The target is a DUF5615 domain-containing protein from Actinomycetes: MRCRFWPPRKLLIDECLSARLCGLLAEIGHDAVHVGDLGLLGKPDADVMAAAKEDERVVISADTDFGELLAKSGAALPSVVLLRRPGKTPEEQAAVLKATQ

The starting binder is a nanobody, numbered sequentially like the target: EVQLVESGGGLVQPGGSLRLSCAASGRTSSINEMGWFRQAPGQEREFVALIYLRGSSTDYSDSAKGRFTISRDNAKNTVYLQMNSLKPEDTGVYFCAARSVSYILNDYWGQGTQVTVSS

In silico complex, binder last:
């Protein structure tokens, strides 16, 4: 079963997206946590980025400020996926993340 | 688009060593993980090793731990698999693979390089 698959991707879901997205991503083989699960709700984006870098997680967000922060700070920061037009529901958001297969 | 090209495979005696290379080209700035898989004749492709490119962590299959080392050269967009203490069971086609941030559910694969461990 796992012969074809990588270890699960490690993702950090930003507060602008629902924590329920974590369960949906787990169903397709990813290790997703929400900023709420890490006690990061309301914290500056820099704190979220530092946590993601420490855990080697890719940040999933709809907030364009993360992209601007990466542009200023260079490659030392974690990778960020920006959802340009997120759907209203976690199911729609998970589908966008799946659609490139 | 990302292209991956493996090299370094060959014929080696049991107990020998080989170093595989995987050169990435194209939109490489979006790659956050690279790794190696292998496929023996008549078997499914299996995970061997993974390296996180924006960190320092590595991960290995049980069969690779202690004998294989994955490493990278950031300047060359190249990942290596140092294989020591090779056994006939390690024979197979070794594939480089990459996961991109921009296409989080999308994998890229090389064409593979043959490793044969035999007397």
């Amino acid at each position: 079963m796992r012969c074809r698959f990588w270890p699960p991707r490690k993702l950090l879901i930003d507060e602008c997206l629902s924590a329920r997205l974590c369960g949906l991503l787990a169903e397709i083989g990813h290790d997703a946590v929400h900023v709420g699960d890490l006690g990061l709700l309301g914290k500056p984006d820099a704190d979220v980025m530092a946590a993601a870098k420490e855990d080697e997680r890719v940040v999933i967000s709809a907030d364009t400020d993360f992209g601007e922060l990466l542009a200023k700070s260079g490659a030392a920061l974690p990778s960020v996926v920006l959802l340009r037009r997120p759907g209203k529901t976690p199911e729609e958001q998970a589908a966008v993340l799946k659609a490139t297969q | 688009e990302v292209q991956l090209v493996e090299s370094g495979g060959g014929l080696v005696q049991p107990g020998g060593s080989l170093r595989l290379s995987c050169a990435a080209s194209g939109r490489t700035s979006s790659i956050n993980e690279m790794g190696w898989f292998r496929q023996a004749p008549g078997q499914e492709r299996e995970f061997v090793a993974l390296i996180y490119l924006r960190g320092s962590s590595t991960d290995y299959s049980d069969s690779a731990k202690g004998r294989f080392t994955i490493s990278r050269d950031n300047a060359k967009n190249t990942v290596y698999l140092q294989m020591n203490s090779l056994k006939p069971e390690d024979t197979g086609v070794y594939f480089c693979a990459a996961r991109s941030v921009s296409y989080i559910l999308n994998d890229y694969w090389g064409q593979g390089t043959q490793v044969t461990v035999s007397s």

No binder here was made or tested, so every structure and binding effect is a prediction.

## Mutant 1: L105→E

Q: Does L105→E in CDR3 strengthen the binder's hold?

A: No, predicted binding stays roughly where it was. The leucine packs against target L97, while the glutamate lies against target K98. A salt bridge to target R9 passes from binder D107 to E33, so the changes may balance out. The starting design remains the reference.

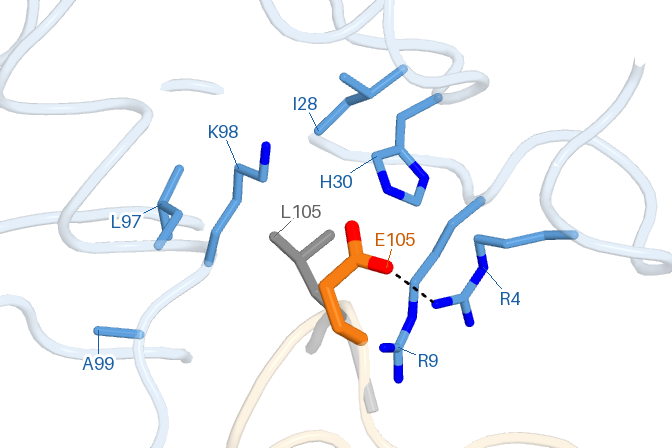
L105→E near target L97 and K98, with the old side chain gray, the new one orange and the target's residues blue. Throughout, dashed lines are the polar contacts of just the one model drawn; a bond that most other predictions lack is treated as absent in the text.

## Mutant 2: R99→D

Q: Is R99→D in CDR3 expected to gain or lose affinity?

A: It is expected to lose affinity. The arginine packs against target W6 and R9 and hydrogen-bonds to the backbone of P7. Aspartate would remove the clash of like charges with R9, but it is short and cannot donate that bond. The mutant has no reliable pose.

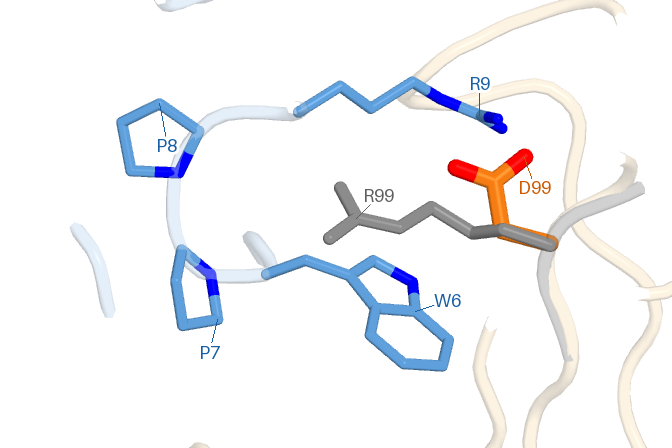
R99→D laid onto the earlier pose, beside target W6, P7 and R9.

## Mutant 3: V101→A

Q: Does V101→A in CDR3 retain, exceed or fall short of the reference's binding?

A: It exceeds it in the prediction. Valine touches target V58 and S79, while alanine keeps only V58. The contacts alone don't explain the gain. This mutant becomes the reference.

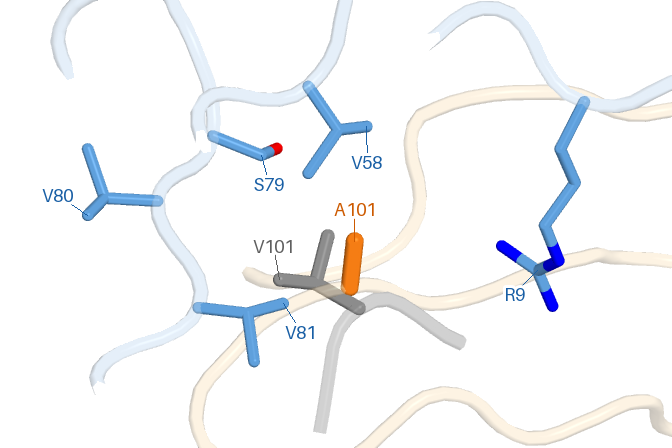
V101→A beside target V58 and S79.

## Mutant 4: L105→N

Q: Does L105→N tighten binding?

A: No, predicted binding gets weaker. In the current reference, the leucine rests against target R9 and V81. A shorter, polar asparagine may cover that surface poorly, though no trustworthy pose emerges to confirm it.

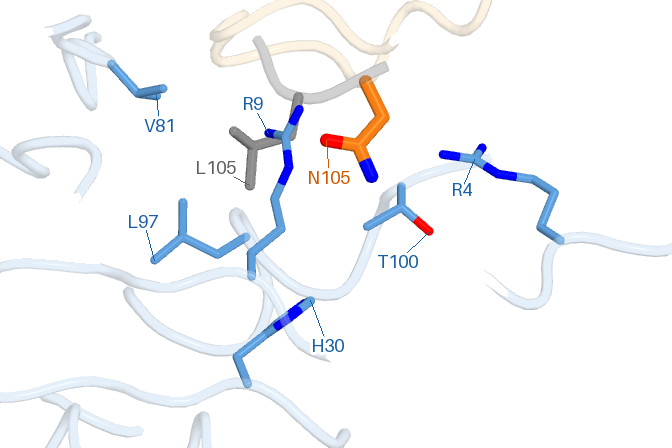
L105→N near target R9 and V81.

## Mutant 5: R99→W

Q: Should we expect R99→W to gain or lose affinity?

A: Expect a large loss. Tryptophan offers plenty of packing surface, but its rigid rings probably cannot follow arginine's path between target W6 and R9 to the P7 backbone. Its binding position is left uncertain.

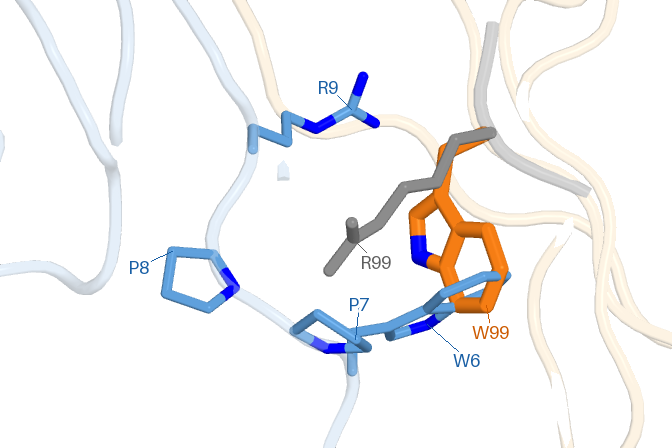
R99→W laid onto the earlier pose, beside target W6, P7 and R9.

## Mutant 6: N32→H

Q: How does N32→H in CDR1 compare with the reference?

A: It exceeds the reference's predicted binding. Asparagine only grazes target R9, V58 and S79. Histidine packs against V58 and S79 and hydrogen-bonds to S79 and the backbone of target E56. Binder G55 and S57 also gain contacts with E56. A ring with polar nitrogens seems well suited to this partly greasy, partly polar patch. The swap joins V101→A in the reference.

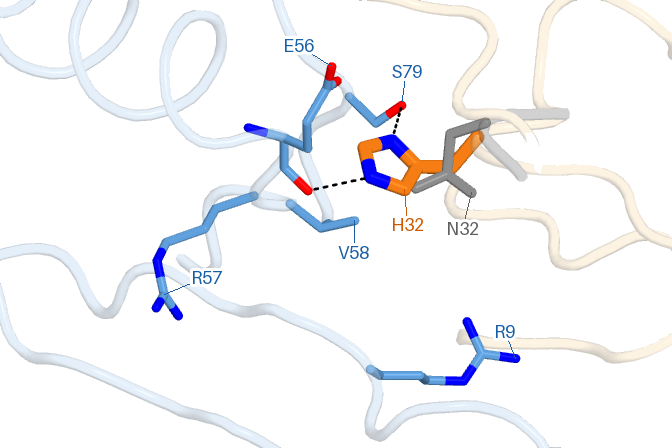
N32→H beside target E56, V58 and S79.

## Mutant 7: R99→W

Q: With H32 in place, does R99→W strengthen binding?

A: No, predicted binding is far weaker, again without a dependable pose. The reference's arginine still makes the same contacts with target W6, P7 and R9, and H32 evidently cannot make up for replacing it.

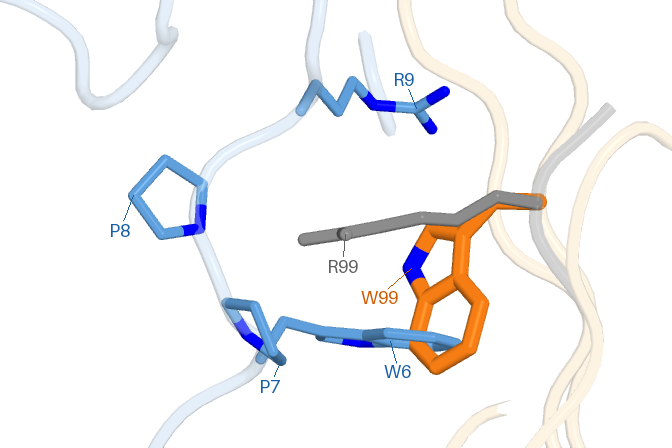
R99→W laid onto the H32 reference's pose, near target W6, P7 and R9.

## Mutant 8: H32→D

Q: Is H32→D predicted to gain or lose affinity?

A: It is predicted to lose a great deal. Aspartate has no ring to lay against target V58 and S79, and it would bring a negative charge near target E56. Both explanations are inferences, since the mutant cannot be placed with confidence.

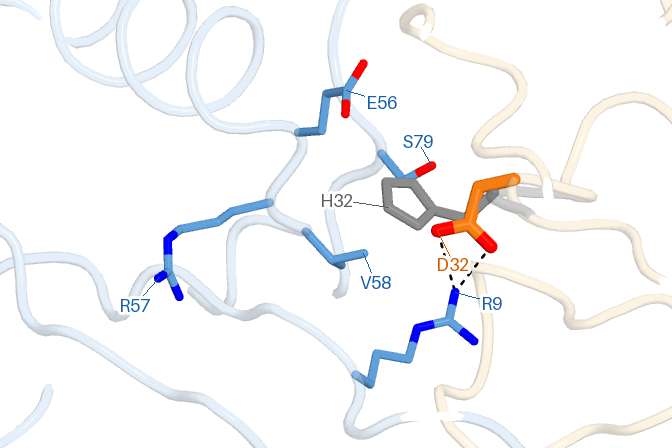
H32→D near target E56, V58 and S79.

## Mutant 9: I104→Y

Q: Does I104→Y in CDR3 match, beat or trail the reference?

A: It roughly matches it in predicted binding. Isoleucine just brushes target V81, whereas tyrosine packs against target T100. In the binder's framework, R45 and W109 gain contacts while F37 loses target F5. This looks like an even trade, and the reference keeps I104.

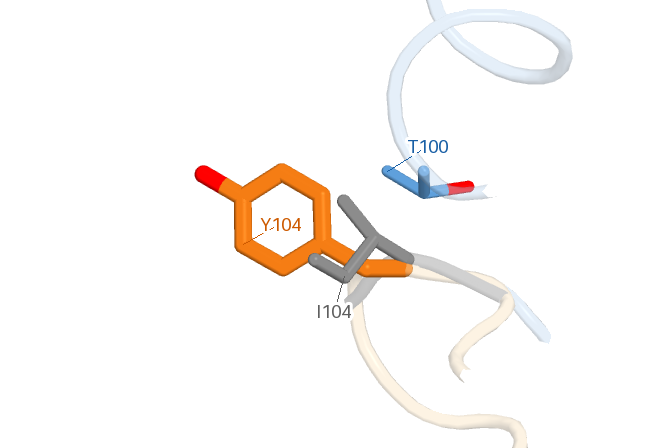
I104→Y beside target T100.

## Mutant 10: G55→A

Q: Does G55→A in CDR2 improve the binder's grip?

A: No, the modelled grip weakens. Glycine's backbone hydrogen bond to target E56 gives way to simple packing. Binder H32 also loses its bonds to E56 and S79 and engages target R9 instead. Glycine allows backbone shapes that alanine resists, so the added methyl may disturb both loops.

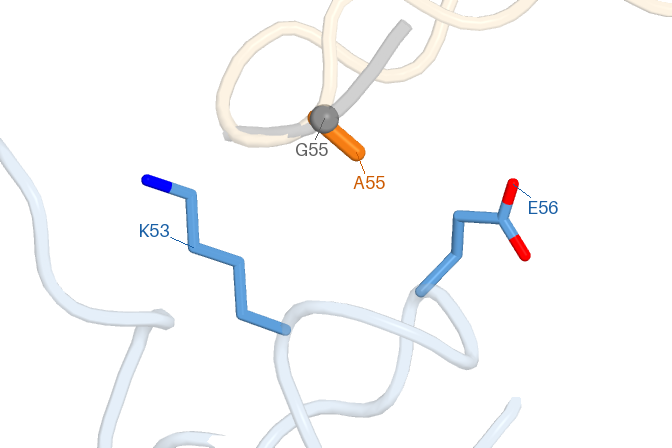
G55→A near target K53 and E56.

## Mutant 11: L105→G

Q: Is affinity expected to rise or fall with L105→G?

A: It is expected to fall. Leucine's packing on target R9 and V81 shrinks to a faint touch on R9, and binder G55 and N106 lose backbone hydrogen bonds. New framework contacts with target R2 and C3 apparently don't compensate. With glutamate tolerated earlier, the position may need length more than greasiness.

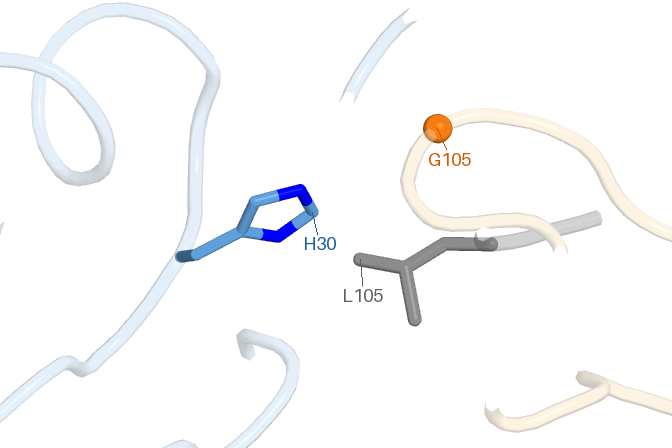
L105→G near target H30, with the old binder laid onto the new pose.

## Mutant 12: A101→T

Q: Where does A101→T stand against the reference?

A: It comes out ahead in predicted binding. Threonine keeps alanine's contact with target V58 and adds V81. Binder I104 now packs against target V81 and V96, and F47 against W6, although N106 loses its backbone bond to R9. The added packing may explain the gain. Size alone probably doesn't, since the similarly sized valine trailed alanine in an earlier background. This mutant is the new reference.

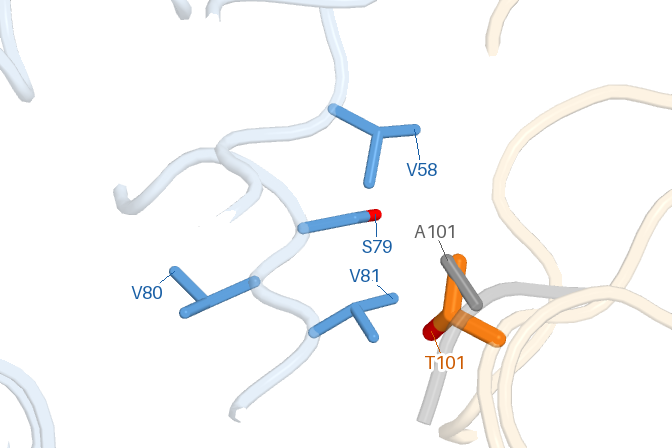
A101→T beside target V58 and V81.

## Mutant 13: D59→F

Q: Does D59→F in CDR2 make binding stronger?

A: No, it is predicted to be much weaker, with no convincing pose. The aspartate hardly meets target P7, so lost contacts don't explain the drop. The bulky ring may crowd its surroundings.

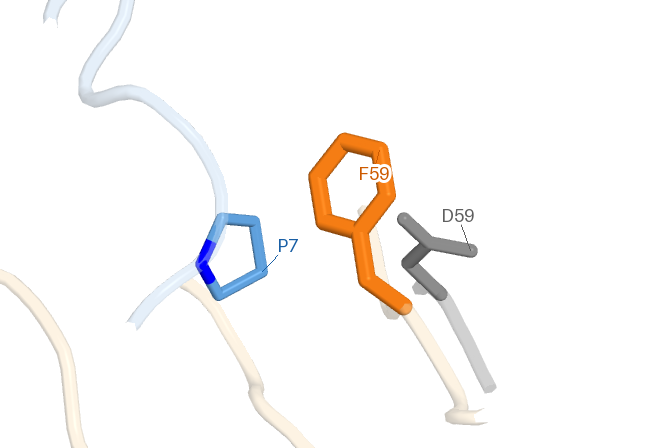
D59→F near target P7.

## Mutant 14: L50→Q

Q: Is L50→Q in CDR2 predicted to gain or lose affinity?

A: It is predicted to lose affinity. Both side chains pack against target P7, but with glutamine, binder H32 loses its hydrogen bonds to target E56 and S79 and its packing on S79. The cost thus seems to be indirect.

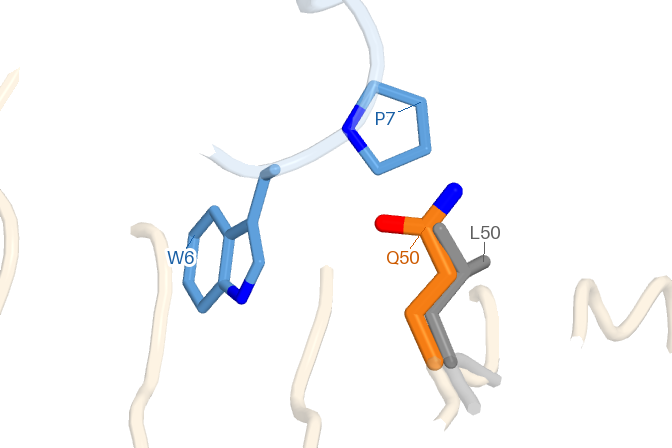
L50→Q beside target W6 and P7.

## Mutant 15: L50→F

Q: Does L50→F retain, exceed or fall short of the reference's binding?

A: It falls far short in the prediction and yields no credible pose. Phenylalanine is hydrophobic like leucine, but may be too large for the space against target P7. Taken with glutamine, this suggests that both shape and polarity matter.

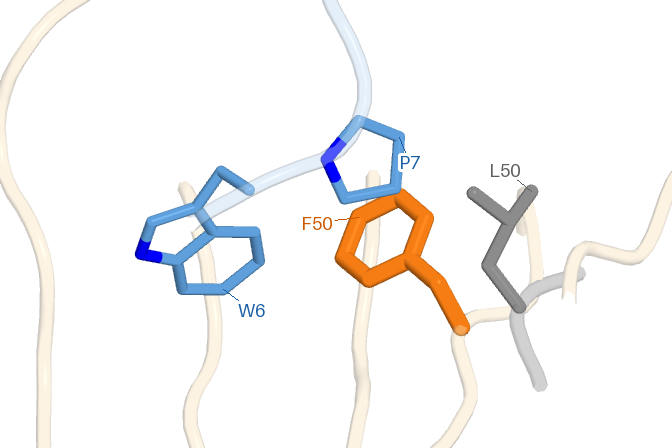
L50→F beside target W6 and P7.

## Mutant 16: H32→D

Q: With T101 in place, does H32→D strengthen the hold?

A: No, predicted binding again drops steeply, and the pose is unresolved. Histidine still ties together target E56, V58 and S79, a job that a short, negative side chain seems unable to do.

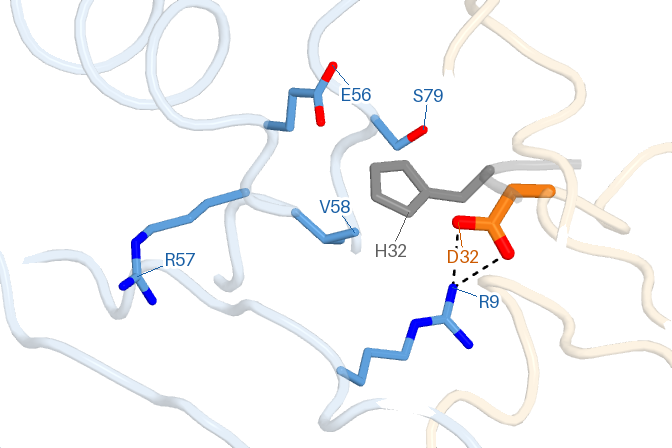
H32→D in the T101 background, near target E56, V58 and S79.

## What this target wants

The best design carries N32→H and V101→T, the latter reached through alanine. Its predicted binding is far better than the start's, and its modelled interface is moderately confident.

Its sequence is: EVQLVESGGGLVQPGGSLRLSCAASGRTSSIHEMGWFRQAPGQEREFVALIYLRGSSTDYSDSAKGRFTISRDNAKNTVYLQMNSLKPEDTGVYFCAARSTSYILNDYWGQGTQVTVSS

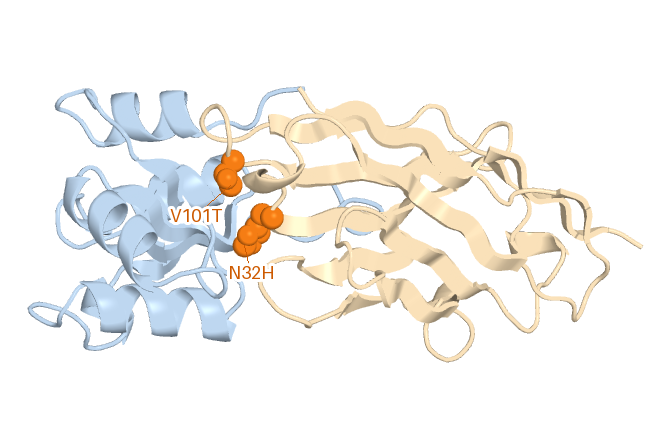
The final complex, with the target pale blue, the binder pale orange and the side chains that differ from the start as orange spheres.

The predictions favor histidine at binder position 32, where it packs and hydrogen-bonds on the target's E56, V58 and S79 patch. They prefer a flexible glycine at 55 and threonine at 101, against target V58 and V81.

Along the target's W6 to R9 stretch, they favor arginine at binder 99, despite the neighboring positive charge, and a medium-sized hydrophobic leucine at 50. Binder F37, F47 and W109 surround target W6, and E44, E46 and D107 pair with target arginines, though none of these is tested by a swap. Position 104 tolerates tyrosine, and 105 does best with a longer side chain, leucine or glutamate.

The predictions argue against aspartate at 32 or 99, bulky aromatics at 50, 59 or 99, glutamine at 50, alanine at 55, and asparagine or glycine at 105.